User: How can a small protein grip a site that combines a strand's backbone groups, oily side chains and scattered charges? The target is a Streptococcus methyltransferase small domain-containing protein, possibly just one domain of it.

Target: MEEEQLLKSGERINQLFSTDIKIIQNREVFSYSVDSVLLSRFPRFPKKGLIVDFCAGNGAVGLFASTRTQAQILAVEIQERLADMAERSVRLNGLEEQMEVICDDLKNMPAYIQGSKVDMILCNPPYFKVDPHSNLNESEHYLLARHEITTNLQEICRSAQSILKSNGRLAWFIALIDFWIFWIRYNDII

Starting minibinder: MEEELEPYIFIELLKLDDGSFRLVFIIRHGKYEIRIIKDSSSNIVRIAIYDDEDGKLLREVTITKR

Backbone model:
């Protein structure tokens, strides 16, 4: 079976809900994140053009998006293991003509995309995650999360501004608890 | 599951012709979609409420900081 040939040790294939799309995941991860489903279903995608998936992980957002648009999809993931899973998932579904995976830092995307050509950027960054095994107290967790959120979003917004078309959009979700960080600091972030 | 999910806010940054961003917060709750809209170069905030089913504008408020 071609599917078995695409799996590496510790991986499994999952089917994306309400689609025929399959995704390779780490066996230790229970499922693809709710954020990936929300980000793939909530926005109105352009019918054609170019969509970029920042912080793509194993590719869930881009793979969901492929069922809702004819746009080209460029998934960007810095972690080699995740980018490799995403690329293999593209092959698993025969989507090589629509979706490409780049293993690089999203800060480098202006070098890959000459000019402001992108219609939409989707972003599901991991900056809201706190290590549950940390010895940090609650105040220390708060300060660390605040700094990481601001720094990551600044980099994302800077790259997005460079590659987006006029009237292009950058989109993501935040938890309500993190809204105050963005509202207070948006001038520093964008 | 859904019962354990924190409320989420959808954020769009629309790139305007001058390269600046229009910030749009989008909240869908019940039968309503709420948009809070601010251009980065403006002190004006708009809050618009739509019927989530048909997209009809129900109410809009403009707030200006002096």
């Amino acid at each position: 079976m071609e599917e078995e040939q695409l799996l590496k040790s510790g991986e499994r294939i999952n089917q994306l809900f309400s689609t025929d799309i399959k995704i390779i995941q780490n066996r230790e991860v229970f499922s693809y994140s709710v954020d990936s489903v929300l980000l793939s279903r909530f926005p109105r995608f352009p019918k054609k053009g170019l969509i970029v998936d920042f912080c793509a992980g194993n590719g869930a957002v881009g793979l969901f998006a492929s069922t809702r648009t004819q746009a080209q999809i460029l998934a960007v993931e810095i972690q080699e293991r995740l980018a490799d899973m995403a690329e293999r998932s593209v092959r698993l579904n025969g989507l090589e003509e629509q979706m490409e995976v780049i293993c690089d830092d999203l800060k480098n995307m202006p070098a890959y995309i000459q000019g402001s050509k992108v219609d939409m950027i989707l972003c599901n960054p991991p900056y809201f995650k706190v290590d549950p095994h940390s010895n940090l107290n609650e105040s220390e967790h708060y300060l660390l999360a605040r700094h990481e959120i601001t720094t990551n979003l600044q980099e994302i917004c800077r790259s997005a501004q460079s590659i987006l078309k006029s009237n292009g959009r950058l989109a993501w979700f935040i938890a309500l608890i993190d809204f105050w960080i963005f509202w207070i600091r948006y001038n520093d972030i964008i | 599951m859904e019962e354990e999910l924190e409320p989420y806010i959808f954020i769009e940054l629309l790139k305007l012709d001058d390269g600046s961003f229009r910030l749009v917060f989008i909240i869908r709750h019940g039968k309503y979609e709420i948009r809070i809209i601010k251009d980065s170069s403006s002190n004006i905030v708009r809050i618009a409420i739509y019927d989530d089913e048909d997209g009809k504008l129900l109410r809009e408020v403009t707030i200006t900081k002096r």

Model: The starting binder lays its first strand along target Leu170 to Ile174, pairing backbones while side chains meet the surrounding surface. All structures and binding effects here are computed predictions, not measurements.

User: Binder Ile9 rests on target Leu176 and Phe179. True or false: I9V weakens predicted binding.

Model: False; it binds about as well in the model. Valine keeps Phe179 and trades Leu176 for Ile174, apparently an adequate exchange. Ile9 stays.

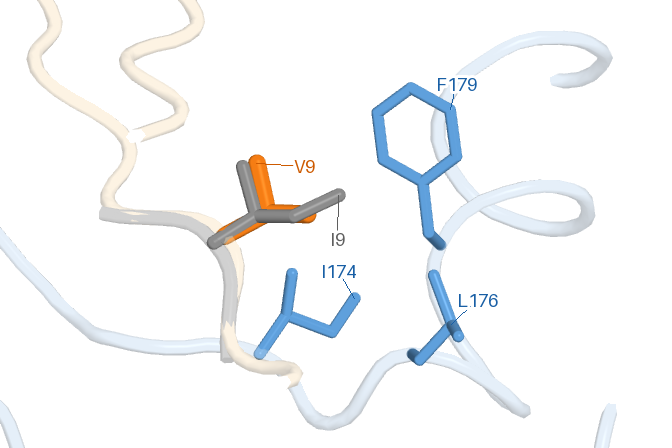
I9V beside target Ile174, Leu176 and Phe179, with the old side chain gray, the new orange and target residues blue. Dashes in these pictures mark polar contacts in a single prediction; the text goes by what most predictions agree on, which may be fewer bonds.

User: Binder Tyr8 lies against target Leu38, Phe173, Ile174 and Ala175. How does binding shift with Y8R?

Model: Upward, by prediction. Arginine keeps Phe173 and forms a salt bridge with target Asp35, which probably outweighs the lost packing. This becomes the running best.

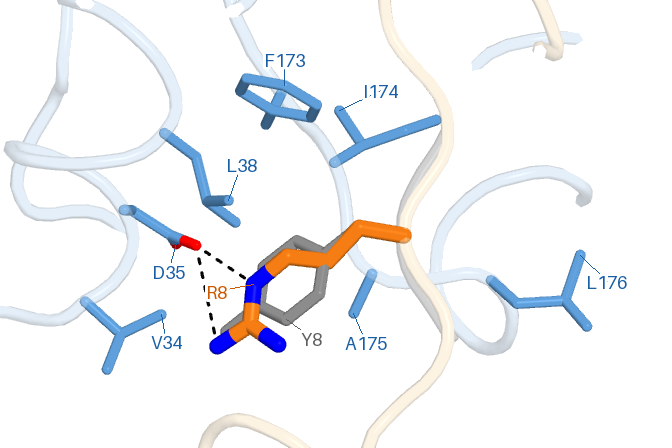
Y8R with target Asp35, Leu38 and Phe173.

User: Binder Ile11 touches target Trp172, Ile174 and Phe182. Does I11R make a better or worse binder?

Model: A far worse one, as modelled, and it is dropped. No reliable bound arrangement emerges, so its contacts are unknown, but burying a charge among these oily groups is likely costly.

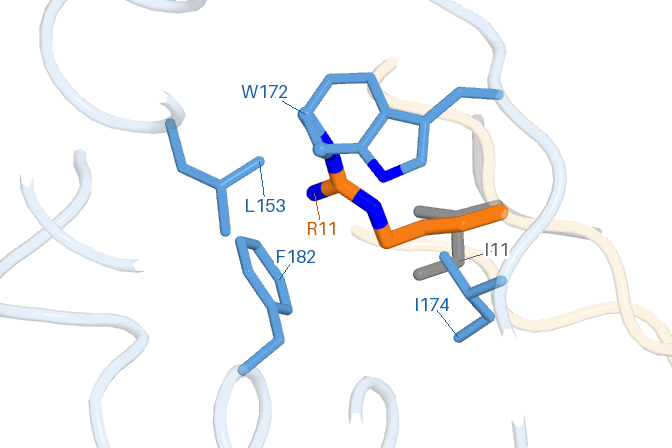
I11R with target Trp172, Ile174 and Phe182.

User: Binder Ile9 contacts target Leu176 and Phe179, and binder Ile26 meets target Phe42. Do I9H and I26V together improve binding?

Model: No, predicted binding worsens, so neither is kept. His9 hydrogen-bonds to the target's Ile174 backbone but loses the packing, Val26 leaves Phe42, and binder Pro7 leaves target Leu176. Reduced hydrophobic contact may explain it, though neither substitution can be singled out.

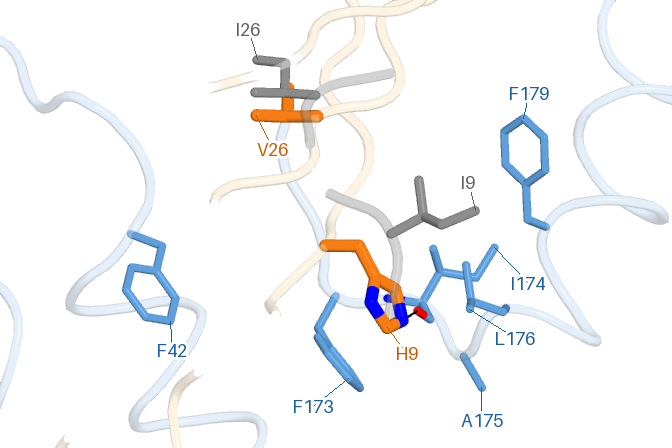
I9H and I26V with target Phe42, Ile174, Leu176 and Phe179.

User: Does I11V, at the binder position touching target Trp172, Ile174 and Phe182, reduce binding?

Model: No, predicted binding holds. Valine loses Phe182 but keeps the other two and the backbone bond to Trp172, suggesting that hydrophobic character matters more than full length. Ile11 stays.

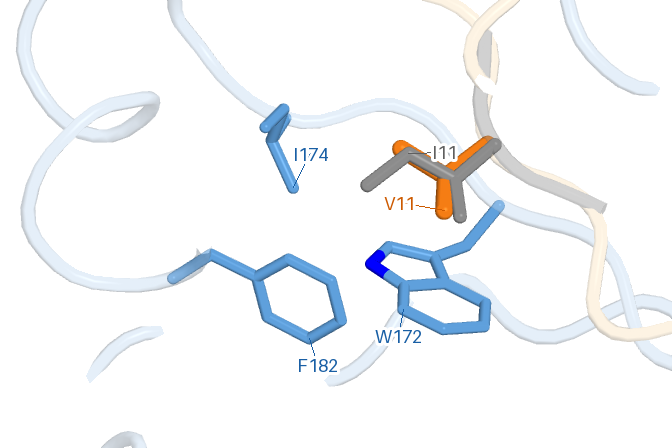
I11V with target Trp172, Ile174 and Phe182.

User: Binder Glu12 forms a salt bridge with target Arg169, and binder Leu13 contacts target Leu170, Trp172 and Ile190. True or false: E12Y with L13I binds less well than the running best.

Model: True, far less well in the prediction, and both are discarded. Tyr12 touches target Pro43, Arg169 and Ala171 without a salt bridge, while Ile13, branching nearer the backbone, retains only Leu170. Either loss could be responsible.

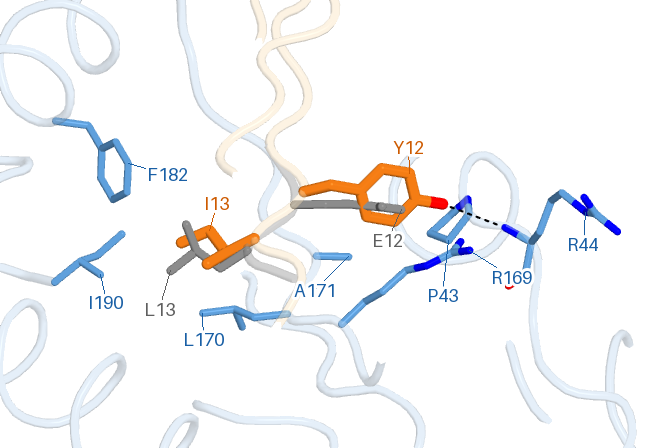
E12Y and L13I with target Pro43, Arg169, Leu170, Ala171 and Ile190.

User: Binder Ser20 grazes target Gln161, and binder Leu23 sits on target Phe182 and Tyr186. How does binding shift with S20T and L23V?

Model: It shows no real predicted shift. Thr20 remains peripheral and Val23 keeps only Tyr186, so reaching Phe182 from here seems dispensable. Neither is carried forward.

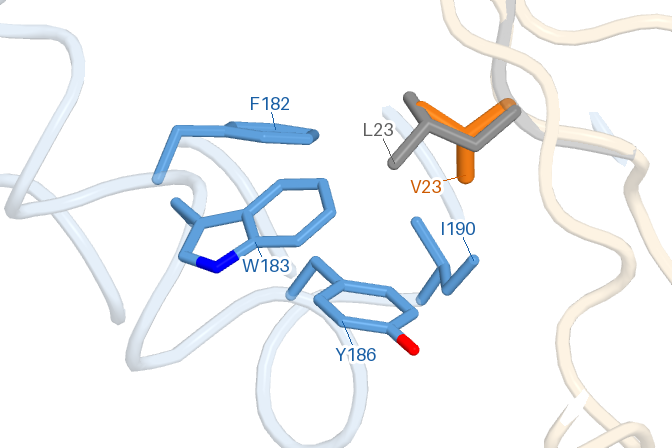
L23V with target Phe182 and Tyr186.

User: In the running best, binder Lys38 only brushes target Trp183 and Tyr186. Is K38V better or worse?

Model: Neither; it stays comparable in the model. Valine just skims Tyr186, and such light contact probably contributes little either way. Lys38 stays.

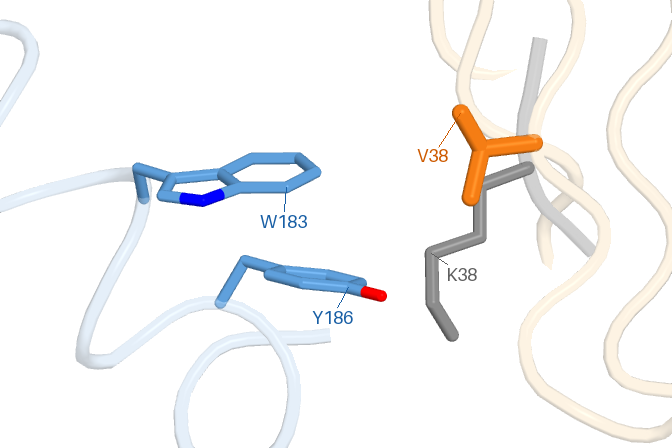
K38V with target Trp183 and Tyr186.

User: Binder Arg8 meets target Asp35 and Phe173, and binder Glu12 pairs with target Arg169. Do R8W and E12D improve binding?

Model: No, predicted binding is far worse, and both are dropped. Trp8 spreads over target Asp35, Leu38 and Phe173 to Ala175 but cannot form a salt bridge, while Asp12 keeps its own. The lost charge pair is a plausible cause, though the shorter acid may contribute.

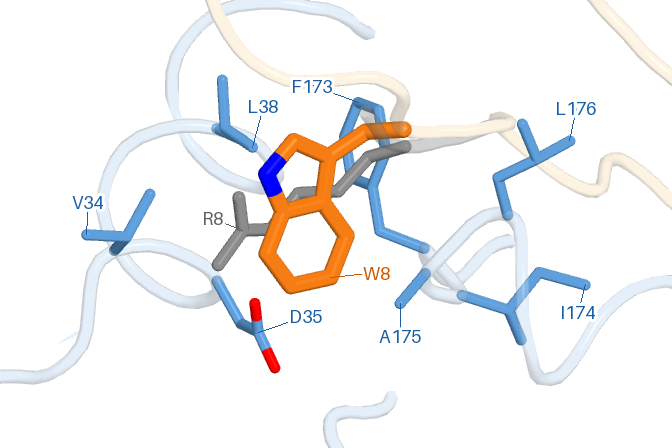
R8W with target Asp35, Leu38 and Phe173.

User: Do R8E and I11A reduce binding? Binder Arg8 holds target Asp35 and Phe173, and binder Ile11 covers target Trp172, Ile174 and Phe182.

Model: Yes, the model expects a reduction, so neither is kept. Glu8 only grazes target Leu38, Ala11 loses Phe182, and binder Pro7 and Ile9 leave target Leu176. An acid near Asp35 is probably unfavorable, but its effect cannot be separated from alanine's.

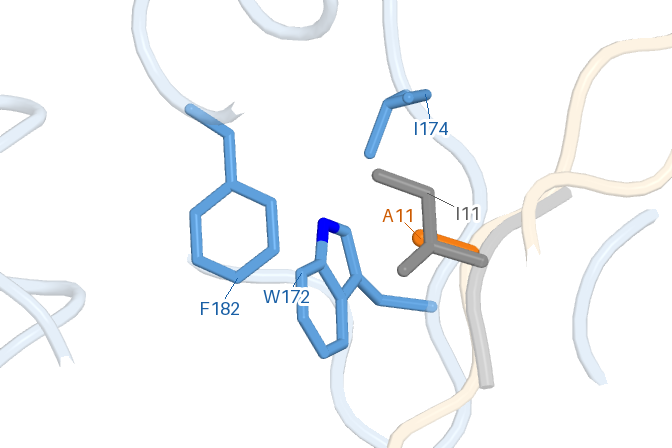
I11A with target Trp172, Ile174 and Phe182.

User: Binder Glu4 leans on target Val34. True or false: E4D weakens binding.

Model: False; predicted binding is about the same. The shorter aspartate hardly reaches Val34, suggesting a minor contact. Glu4 stays.

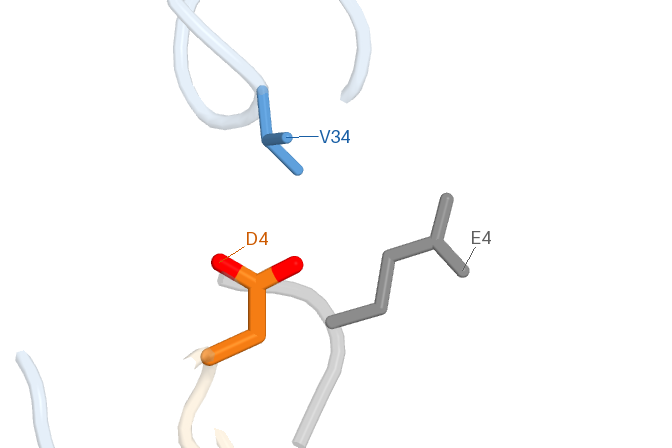
E4D with target Val34.

User: Binder Phe21 nestles against target Gln161, Leu164 and Ile190. How does binding shift with F21V?

Model: Downward, in the prediction. Valine keeps only Gln161, and binder Gly19 loses its hydrogen bond to that residue. This hollow probably needs a larger side chain, and Phe21 stays.

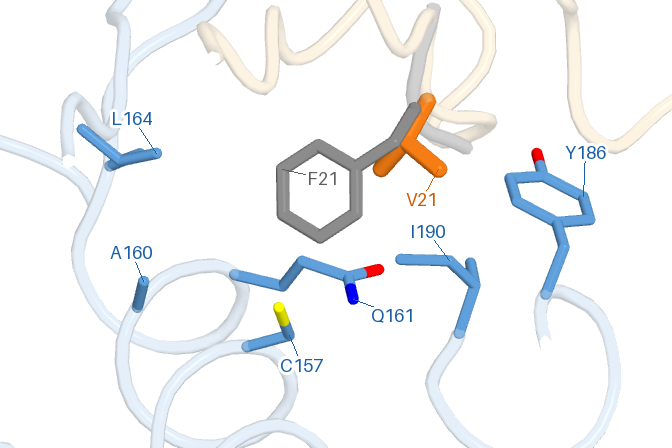
F21V with target Gln161, Leu164 and Ile190.

User: Binder Pro7 touches target Leu176 and bonds to its backbone, while binder Phe21 meets target Gln161, Leu164 and Ile190. Is P7R with F21W better or worse?

Model: Better, as computed, making it the running best. Trp21 keeps those contacts and adds target Ala160, while Arg7 retains only the backbone bond. Binder Met1 and Leu5 now reach target Leu38, and Leu5 also meets target Phe42. A fuller hollow and a closer binder helix could both help, so the credit cannot be divided.

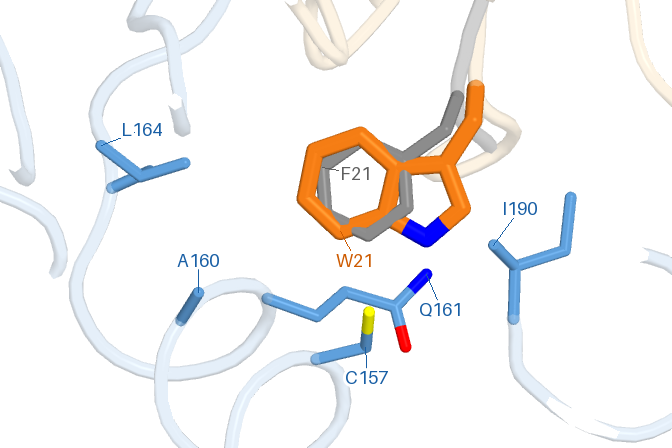
F21W with target Ala160, Gln161, Leu164 and Ile190.

User: Binder Thr62 has no lasting contact with the target. Does T62D improve binding?

Model: No, it is predicted to be roughly neutral, presumably because aspartate also stays clear of the target. Thr62 stays.

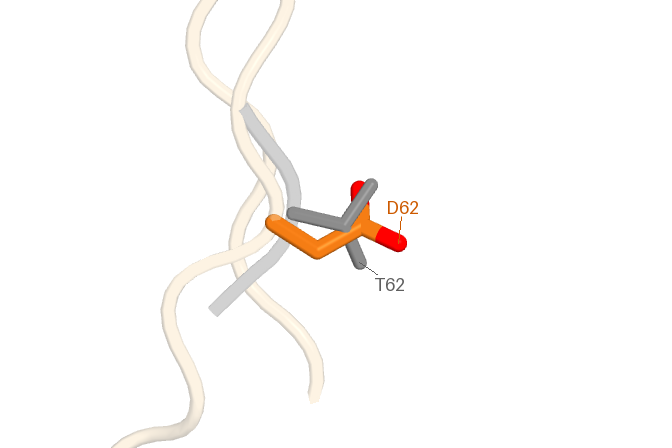
T62D, with no target residue near enough to draw.

User: Binder Arg59 also lies off the interface. Does R59D reduce binding?

Model: No, modelled binding holds. Asp59 makes no persistent contact, which probably explains why the charge reversal is tolerated. Binder Lys65 gains target Trp183 and Tyr186 without evident benefit, and Arg59 stays.

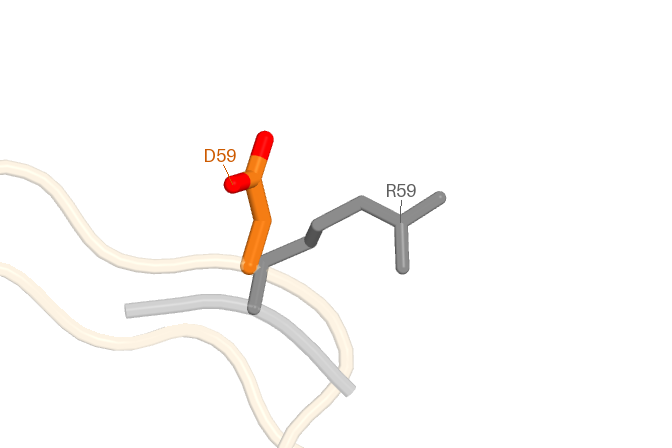
R59D, with no target residue within drawing range.

User: Binder Arg7 bonds backbone to backbone with target Leu176. True or false: R7L binds less well than the running best.

Model: True, by prediction, so Arg7 stays. Leucine keeps the bond and adds packing against Leu176, but binder Met1 and Leu5 lose their hold on the target. The local gain may come at the expense of the helix's placement.

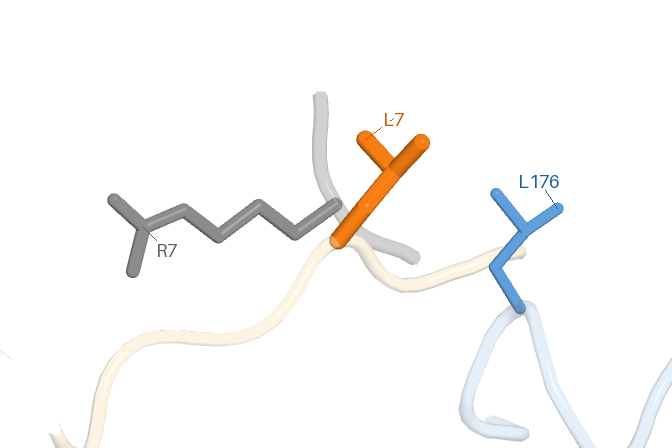
R7L with target Leu176.

User: Which design is best overall, and what does this target want?

Model: The variant carrying Y8R, P7R and F21W, which is predicted to bind far better than the start, with a confidently modelled interface.

Final sequence: MEEELERRIFIELLKLDDGSWRLVFIIRHGKYEIRIIKDSSSNIVRIAIYDDEDGKLLREVTITKR

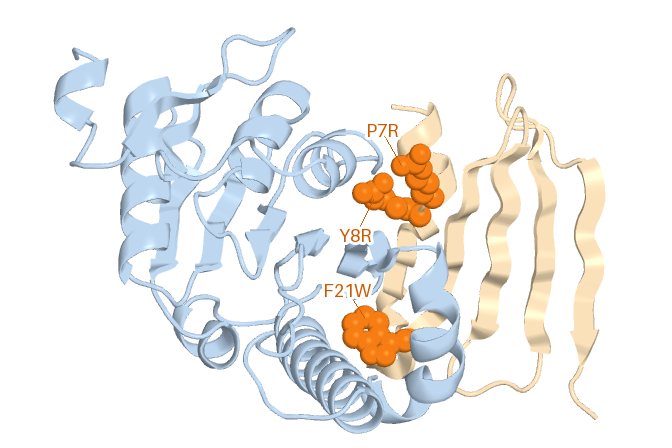
The final complex, with the target pale blue, the binder pale orange and the side chains at P7R, Y8R and F21W as orange spheres.

The predictions favor a binder strand whose positions 9, 11, 13 and 15 pair with the target backbone from Ile174 back to Asn167. Positions 9 and 11 suit branched hydrophobic side chains, with valine tolerated at either alone. Binder Phe10 and Phe25 cover aromatic patches around target Phe173 and Phe179, though neither is varied.

They also favor arginine at binder position 8, facing target Asp35, and a large aromatic at 21, against target Leu164 and Ile190. Arginine at 7 does better than leucine, perhaps by letting the helix reach target Leu38 and Phe42. Binder Glu12, opposite target Arg169, and Leu13 are worth retaining, although their individual roles are unresolved.

Binder positions 4, 20, 23, 38, 59 and 62 tolerate the substitutions tried. The predictions argue against arginine at 11, a small side chain at 21 and, less certainly, giving up either salt bridge for extra packing.